UDP-glucose 6-dehydrogenase from Corynebacterium variabile posed a problem of mixed chemistry. The site considered here was built from loops, helices and a little strand, with acidic and basic side chains lying among nonpolar ones. A binder covering such a surface would have to bury carbon while replacing the water stripped from polar groups.

The target sequence was: MLGHPVTVLGAAFKPGSDDVRDSPALSVAEALRADGARVMVYDPVAVENARRVFPELHYASTLEGALEGAEALVVATDWREFREMDPIASRRRVARPLVFDGRNCLPTDDWAAAGWDVRRIPQRPS

The starting antibody Fv was: VH: DVKLVESGGGLVKLGGSLKLSCAASGFTFSSHAMSWVRQTPEKRLELVATIYRSSGLTYHPDTMKGRFTISRDNAKNTLYLQMSSLKSEDTALYYCARGNYSTYSAMDYWGQGTTLTVSS VL: DVVMTQTPLSLPVSLGDPASISCRSSQSLSKSNGINALHWYLQKPGQSPKLLIYKASNRFSGVPDKFSGSGSGTDFTLKISRVEAEDQGVYFCSQSLQEPDTFGGGTKLEIK

Predicted starting complex, target first:
């Protein structure tokens, strides 16, 4: 909890955009930081916009760098890149294979077979 | 050698149904996203559907949604496309294509294609 | 959907001359790390498409070094340093940044 490295995958309001206004992903990232977690954020396109709004969060430039040493992952924007992640390769980079899938976009059985603790977060109505 | 072989194309009436297959060999099929891409008579390329590593994760463009269903059988190394409610604009050459994470989802190998003709 | 626009539609080229093909996208294809999700394919007459260039500038396995790709963001170029008869066909660009993958309309390269 305090000081635990947590990686949030996604910053954009929705996939295909660099818009971060009213982003659920950044709201989650900020709430985790406020609770004392060490939060790393990765998004394929929206990192610079996110940094301007929440400069106190840490931002990774690559997915691989974002995973390094993480004790939990939170999938917060349903990007194609995240659906294509290799759970075996990803497990080798994280410190703990724990993932919260907020967008129901990970193949749960494949991740579980690779040794991940996959937890679902109820999706909000659009 | 990576090999993709489509089959199941043919002549179908408007509103009819048809199921395409793509036999894959020469690679670990279950480790790749797979797509169906069609080439229209005007030679335009259009994505028809994508299925990710898990058979439960699929994408269908809005124009295909509800009519076409992509699926895979990883034990048989086979990709499928179930098509229904066929329209004249579905007449095309249908390709099976392999995605690759290392090329950032470029379609690095394509089959020879199978032709669907939709007639009135 | 990301619209991909290729120019020219037809490209007659003398044997041995260079050729250049342009692809423009309606949205940036750049990732936060500077990688561009833009790819090039060649469909030779009677054949299926084959991957030439991935991520804007990387040659796929077995592709000769006369093919080169460049560009970023929304503007991309494929260059062929010396055109030979075997290079004839239709060249397509595509993007994979967001669903659905979309393709340019094609550029037909012919020896004149």
């Amino acid at each position: 909890m305090l000081g635990h490295p947590v990686t949030v995958l996604g910053a954009a309001f929705k996939p295909g955009s660099d818009d971060v206004r009213d982003s659920p992903a950044l709201s989650v990232a900020e709430a985790l930081r406020a609770d004392g977690a060490r939060v790393m954020v990765y998004d394929p396109v929206a990192v610079e916009n996110a940094r301007r709004v929440f400069p106190e969060l840490h931002y990774a430039s690559t997915l691989e760098g974002a995973l390094e040493g993480a004790e939990a992952l939170v999938v917060a924007t349903d990007w194609r890149e995240f659906r294509e992640m290799d759970p075996i390769a990803s497990r080798r980079r994280v410190a703990r294979p724990l993932v919260f899938d907020g967008r129901n976009c990970l193949p749960t059985d494949d991740w579980a077979a690779a040794g991940w603790d996959v937890r679902r977060i109820p999706q909000r109505p659009s | 050698d990576v090999k993709l072989v489509e089959s199941g194309g043919g002549l179908v009436k408007l509103g009819g149904s048809l199921k395409l297959s793509c036999a894959a060999s020469g690679f670990t099929f279950s480790s790749h996203a797979m797509s169906w891409v069609r080439q229209t008579p005007e030679k335009r390329l259009e994505l028809v559907a994508t299925i990710y590593r898990s058979s439960g994760l699929t994408y269908h463009p809005d124009t295909m949604k509800g009519r076409f269903t992509i699926s895979r059988d990883n034990a048989k190394n086979t990709l499928y496309l179930q098509m229904s409610s066929l329209k004249s604009e579905d007449t095309a050459l249908y390709y099976c294509a392999r995605g690759n994470y290392s090329t950032y989802s470029a379609m690095d190998y394509w089959g020879q294609g199978t032709t669907l003709t939709v007639s009135s | 959907d990301v619209v991909m626009t290729q120019t020219p539609l037809s490209l007659p080229v003398s044997l041995g001359d260079p050729a250049s093909i342009s692809c423009r996208s309606s949205q940036s294809l750049s990732k936060s790390n500077g990688i561009n999700a833009l790819h090039w394919y060649l469909q030779k007459p009677g054949q299926s498409p084959k991957l030439l260039i991935y991520k804007a500038s990387n040659r796929f396995s077995g592709v000769p070094d006369k093919f080169s790709g460049s560009g970023s963001g929304t503007d991309f170029t494929l260059k062929i340093s010396r055109v030979e008869a075997e290079d004839q066909g239709v060249y397509f660009c595509s993007q994979s940044l967001q669903e659905p993958d979309t393709f340019g309309g094609g550029t037909k390269l012919e020896i004149k």

Nothing was measured in the laboratory, and all structures and outcomes came from computational prediction. HC and LC mark the binder's heavy and light chains, each numbered sequentially, and the CDRs are their recognition loops. Each candidate was compared with the best design so far, called the template. The first template was the starting Fv, which could not be placed reliably on the target.

## Candidate 1: LC Q27→R

With LC Q27→R in CDR-L1, the Fv was a comparable predicted binder. The arginine lay against target G16 and hydrogen-bonded to its backbone, but this local contact brought no overall advantage. The template kept its glutamine.

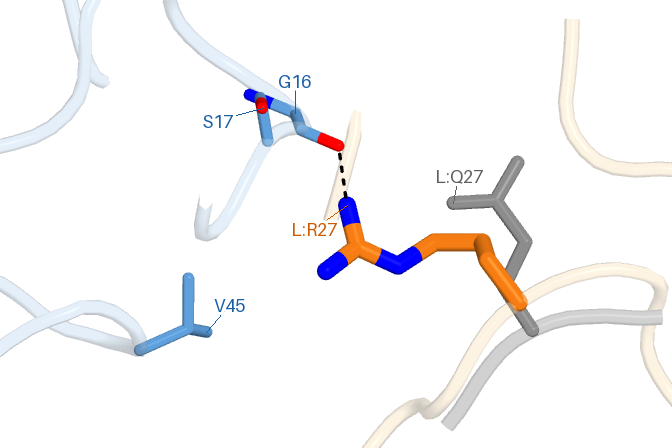
LC Q27→R is shown with the old side chain in gray, the new one in orange, and target G16, S17 and V45 in blue. Here and below, any dashes link polar atoms that lie close in one sampled model; the text follows the consensus of the predictions, so the two can differ.

## Candidate 2: LC S32→W

The CDR-L1 change LC S32→W gave a poorer predicted binder and was dropped. A large indole may have been hard to accommodate in place of a small hydroxyl side chain, although neither design had a dependable binding geometry to show this.

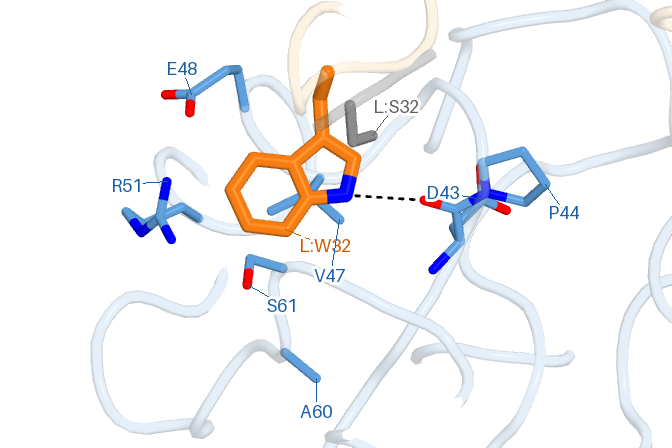
LC S32→W is shown with target residues including D43, P44, V47 and S61.

## Candidate 3: LC S96→N

In CDR-L3, LC S96→N made the Fv a poorer predicted binder. The amide was still polar but took more room than serine. With the interface unresolved, no contact explained the loss, and serine stayed.

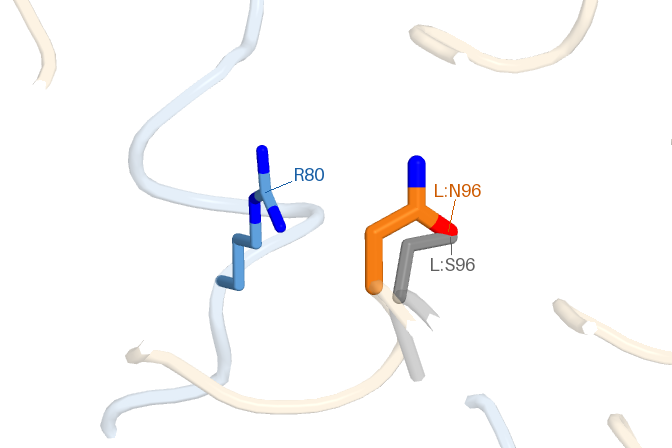
LC S96→N is shown with target R80.

## Candidate 4: HC L57→W

The candidate carrying HC L57→W in CDR-H2 was a poorer predicted binder. Tryptophan offered more nonpolar surface, yet the Fv still found no settled position on the target. Leucine was retained.

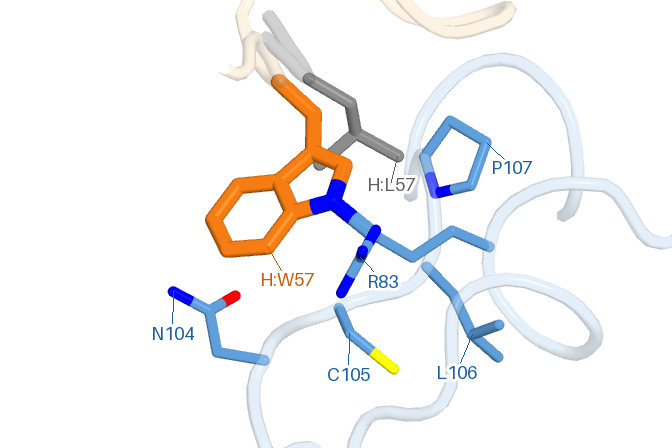
HC L57→W is shown with target R83 and N104 through P107.

## Candidate 5: LC L97→N

LC L97→N, in CDR-L3, produced a poorer predicted binder and was set aside. Asparagine was close to leucine in size but polar, so lost hydrophobic character was a possible cause, though no reliable contacts supported it.

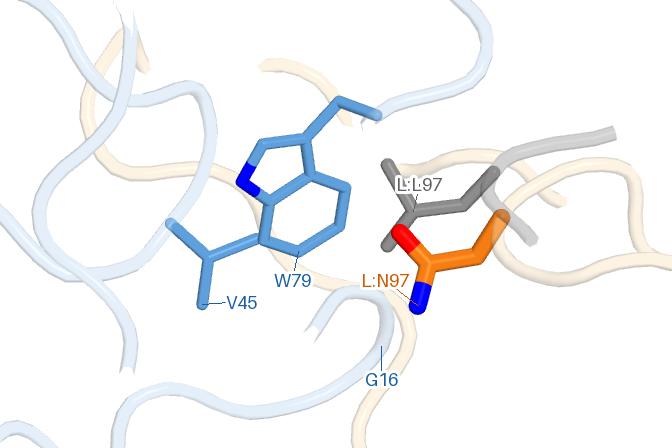
LC L97→N is shown with target G16, V45 and W79.

## Candidate 6: LC L97→Y

At the same position, LC L97→Y also yielded a poorer predicted binder. A larger, flat aromatic ring did not substitute for the branched leucine, and the placement of the Fv remained uncertain.

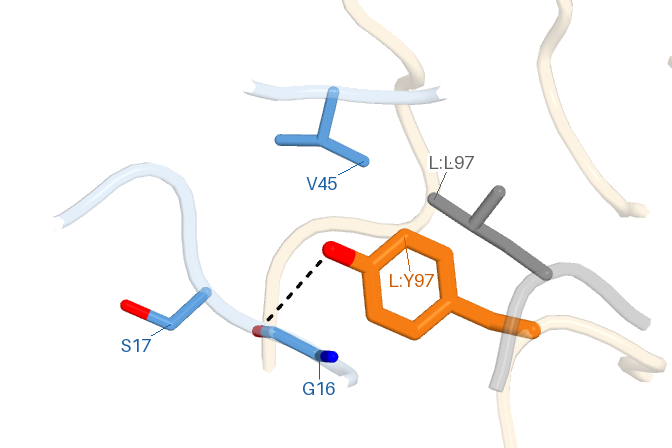
LC L97→Y is shown with target G16, S17 and V45.

## Candidate 7: LC L97→V

Shortening the side chain through LC L97→V left a poorer predicted binder, again without a defined interface. Leucine had now outperformed polar, aromatic and smaller aliphatic replacements. It stayed, and the series suggested that both its reach and its aliphatic character mattered.

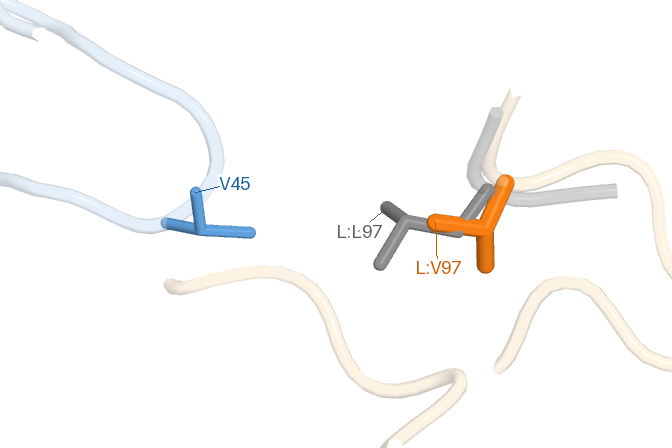
LC L97→V is shown with target V45.

## Candidate 8: HC S105→P

With HC S105→P in CDR-H3, the design was a poorer predicted binder and was discarded. Proline removed a backbone NH and restricted the loop's shape. Either could have been costly, but the complex was too uncertain to tell.

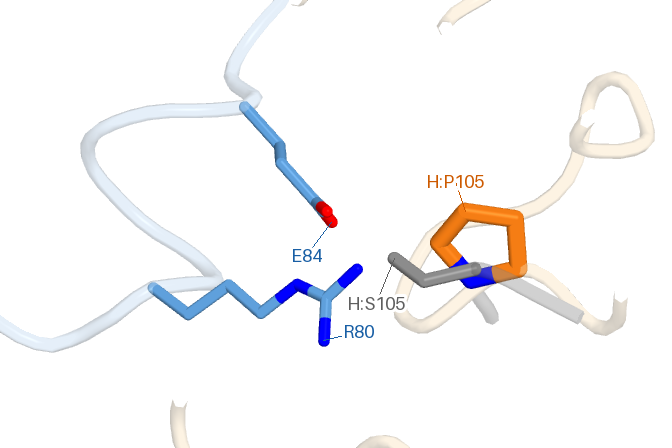
HC S105→P is shown with target R80 and E84.

## Candidate 9: LC N33→K

LC N33→K in CDR-L1 resulted in a poorer predicted binder. A long, positively charged side chain replaced a short neutral one, with no trustworthy contacts to account for the effect. The template kept asparagine.

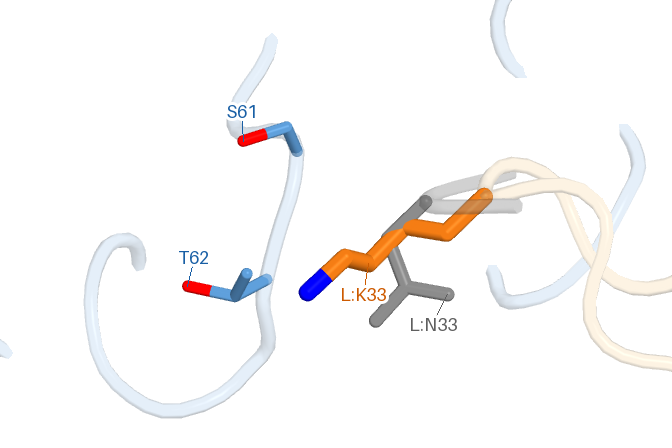
LC N33→K is shown with target S61 and T62.

## Candidate 10: HC S105→Q

After HC S105→Q, the Fv was about as good a predicted binder as the template. A longer polar side chain left the interface undefined, and the starting sequence remained the template.

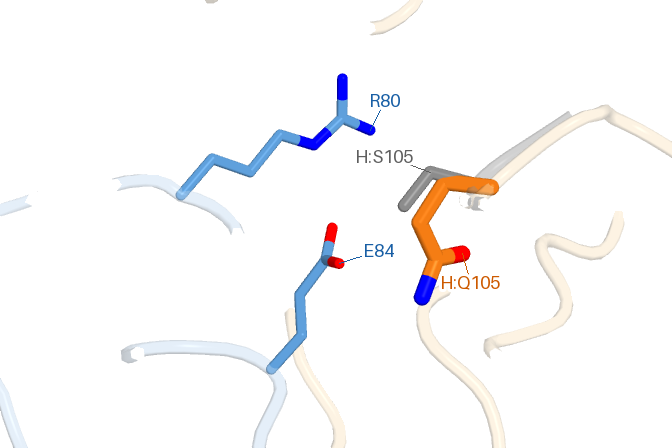
HC S105→Q is shown with target R80 and E84.

## Candidate 11: HC S105→F

HC S105→F gave a better predicted binder and became the template. The Fv now took a defined position, with the phenyl ring resting against target R80, E81 and E84 in a helical stretch. Although charged at their tips, arginine and glutamate carried methylene groups that could support a nonpolar ring. Such packing would explain why phenylalanine helped where flexible, polar glutamine and compact proline had not.

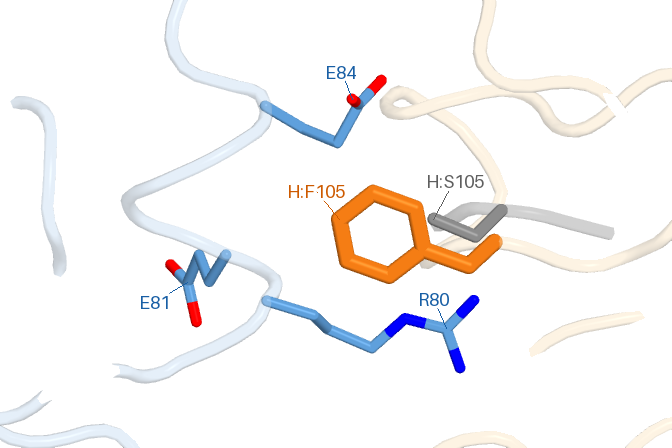
HC S105→F is shown with target R80, E81 and E84.

## Candidate 12: LC N33→D

Adding LC N33→D made a far better predicted binder, and the change was carried forward. Asparagine had only grazed target S61 and T62. Aspartate settled against T62, and its backbone hydrogen-bonded to the backbone of S61.

Other contacts shifted too. LC K31 left target P44 and gained a hydrogen bond to target Y42, LC S32 lost its bond to the backbone of target V47, and HC Y101 came to rest on target M85. Because aspartate formed no salt bridge, the gain plausibly reflected a reseating of the loop and the wider interface. The longer, oppositely charged lysine, tried on the earlier template, may not have allowed this.

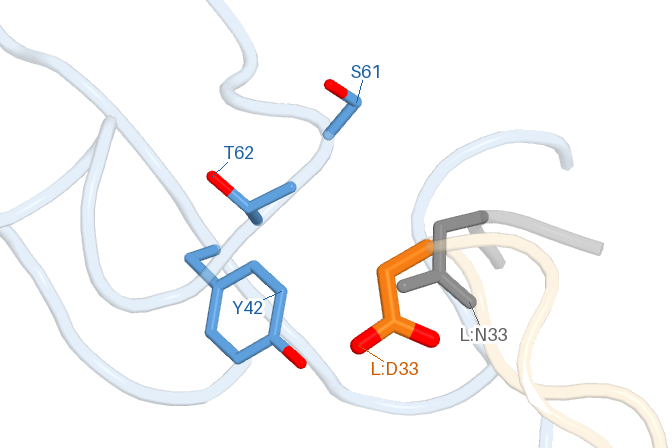
LC N33→D is shown with target Y42, S61 and T62.

## Candidate 13: LC S32→T

The neighboring change LC S32→T produced a better predicted binder and was adopted. Serine had hydrogen-bonded to the backbone of target D43, P44 and V45 while touching V47. Threonine gave up the V45 bond, kept those to D43 and P44, and nestled against target Y42, P44, V47 and S61.

Its extra methyl group probably filled space while preserving the hydroxyl, which the much larger tryptophan had lacked. The improvement came even though LC D33 now lay near the like charge of target E81.

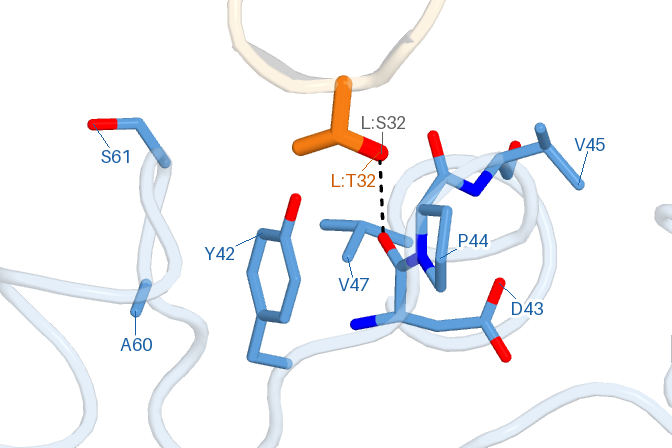
LC S32→T is shown with target residues including Y42, D43, P44, V47 and S61.

## Candidate 14: HC F105→S

Restoring the original residue through HC F105→S left a poorer predicted binder. Serine hydrogen-bonded to target E84, but the ring's packing across R80, E81 and E84 was gone. In CDR-H2, HC Y52 also lost its hydrogen bond to target R83, and HC R53 lost bonds to target E84 and M85. Phenylalanine thus appeared to help hold a neighboring loop against the target, and it was kept.

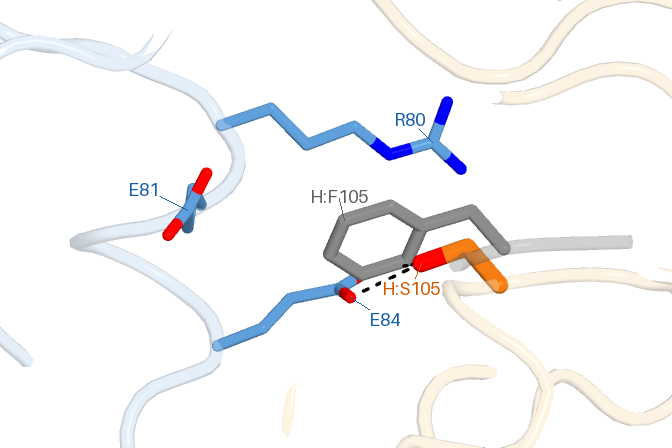
HC F105→S is shown with target R80, E81 and E84.

## Candidate 15: LC K31→L

With LC K31→L in CDR-L1, the candidate was a poorer predicted binder. In the template, lysine by now formed a salt bridge with target E81, whereas leucine leaned on target P44. The close approach of LC D33 to E81 disappeared as well, but that relief and the new packing apparently did not repay the lost ion pair. Lysine stayed.

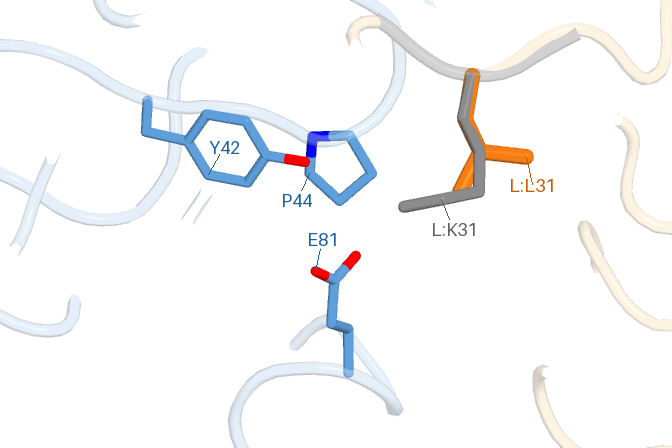
LC K31→L is shown with target Y42, P44 and E81.

## The resulting design and the site's preferences

The best design was candidate 13, which combined HC S105→F, LC N33→D and LC S32→T and was a far better predicted binder than the starting Fv.

Its sequence was: VH: DVKLVESGGGLVKLGGSLKLSCAASGFTFSSHAMSWVRQTPEKRLELVATIYRSSGLTYHPDTMKGRFTISRDNAKNTLYLQMSSLKSEDTALYYCARGNYSTYFAMDYWGQGTTLTVSS VL: DVVMTQTPLSLPVSLGDPASISCRSSQSLSKTDGINALHWYLQKPGQSPKLLIYKASNRFSGVPDKFSGSGSGTDFTLKISRVEAEDQGVYFCSQSLQEPDTFGGGTKLEIK

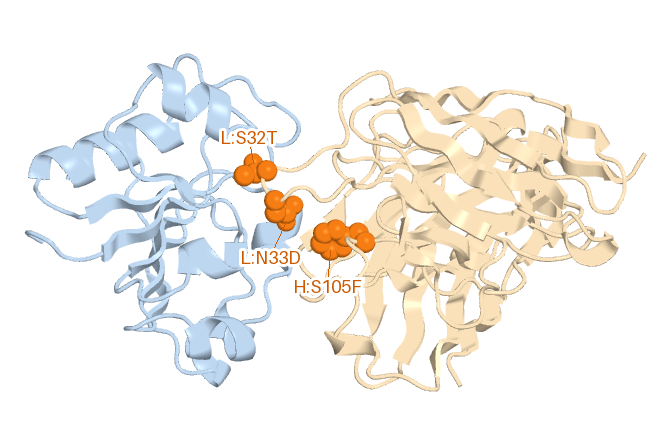
The whole final complex is shown with the target in pale blue, the binder in pale orange, and side chains that differ from the start as orange spheres.

Along the target's charged helix, the predictions favored an aromatic ring at HC 105 amid polar partners. Target E81 paired with LC K31 and hydrogen-bonded to HC Y104, while target R80 and R83 formed salt bridges with LC D101 and LC E99, respectively. HC Y52, HC R53 and HC Y101 added hydrogen bonds and packing. Of these partners, only LC K31 was tested by a change.

Near target Y42 through V47, S61 and T62, the predictions favored compact side chains, with threonine at LC 32 and aspartate at LC 33. They also preferred leucine at LC 97, against target V45, and at HC 57, against target R83 and C105, along with serine at LC 96, whose backbone bonded to target R80.

The choices to avoid were tryptophan at LC 32 or HC 57, lysine at LC 33, asparagine at LC 96, proline at HC 105, and asparagine, tyrosine or valine at LC 97, although all were tried before the interface was defined. Once it was, the predictions favored keeping both the ring at HC 105 and the positive charge at LC 31, meeting the same charged helix through nonpolar packing and ion pairing together.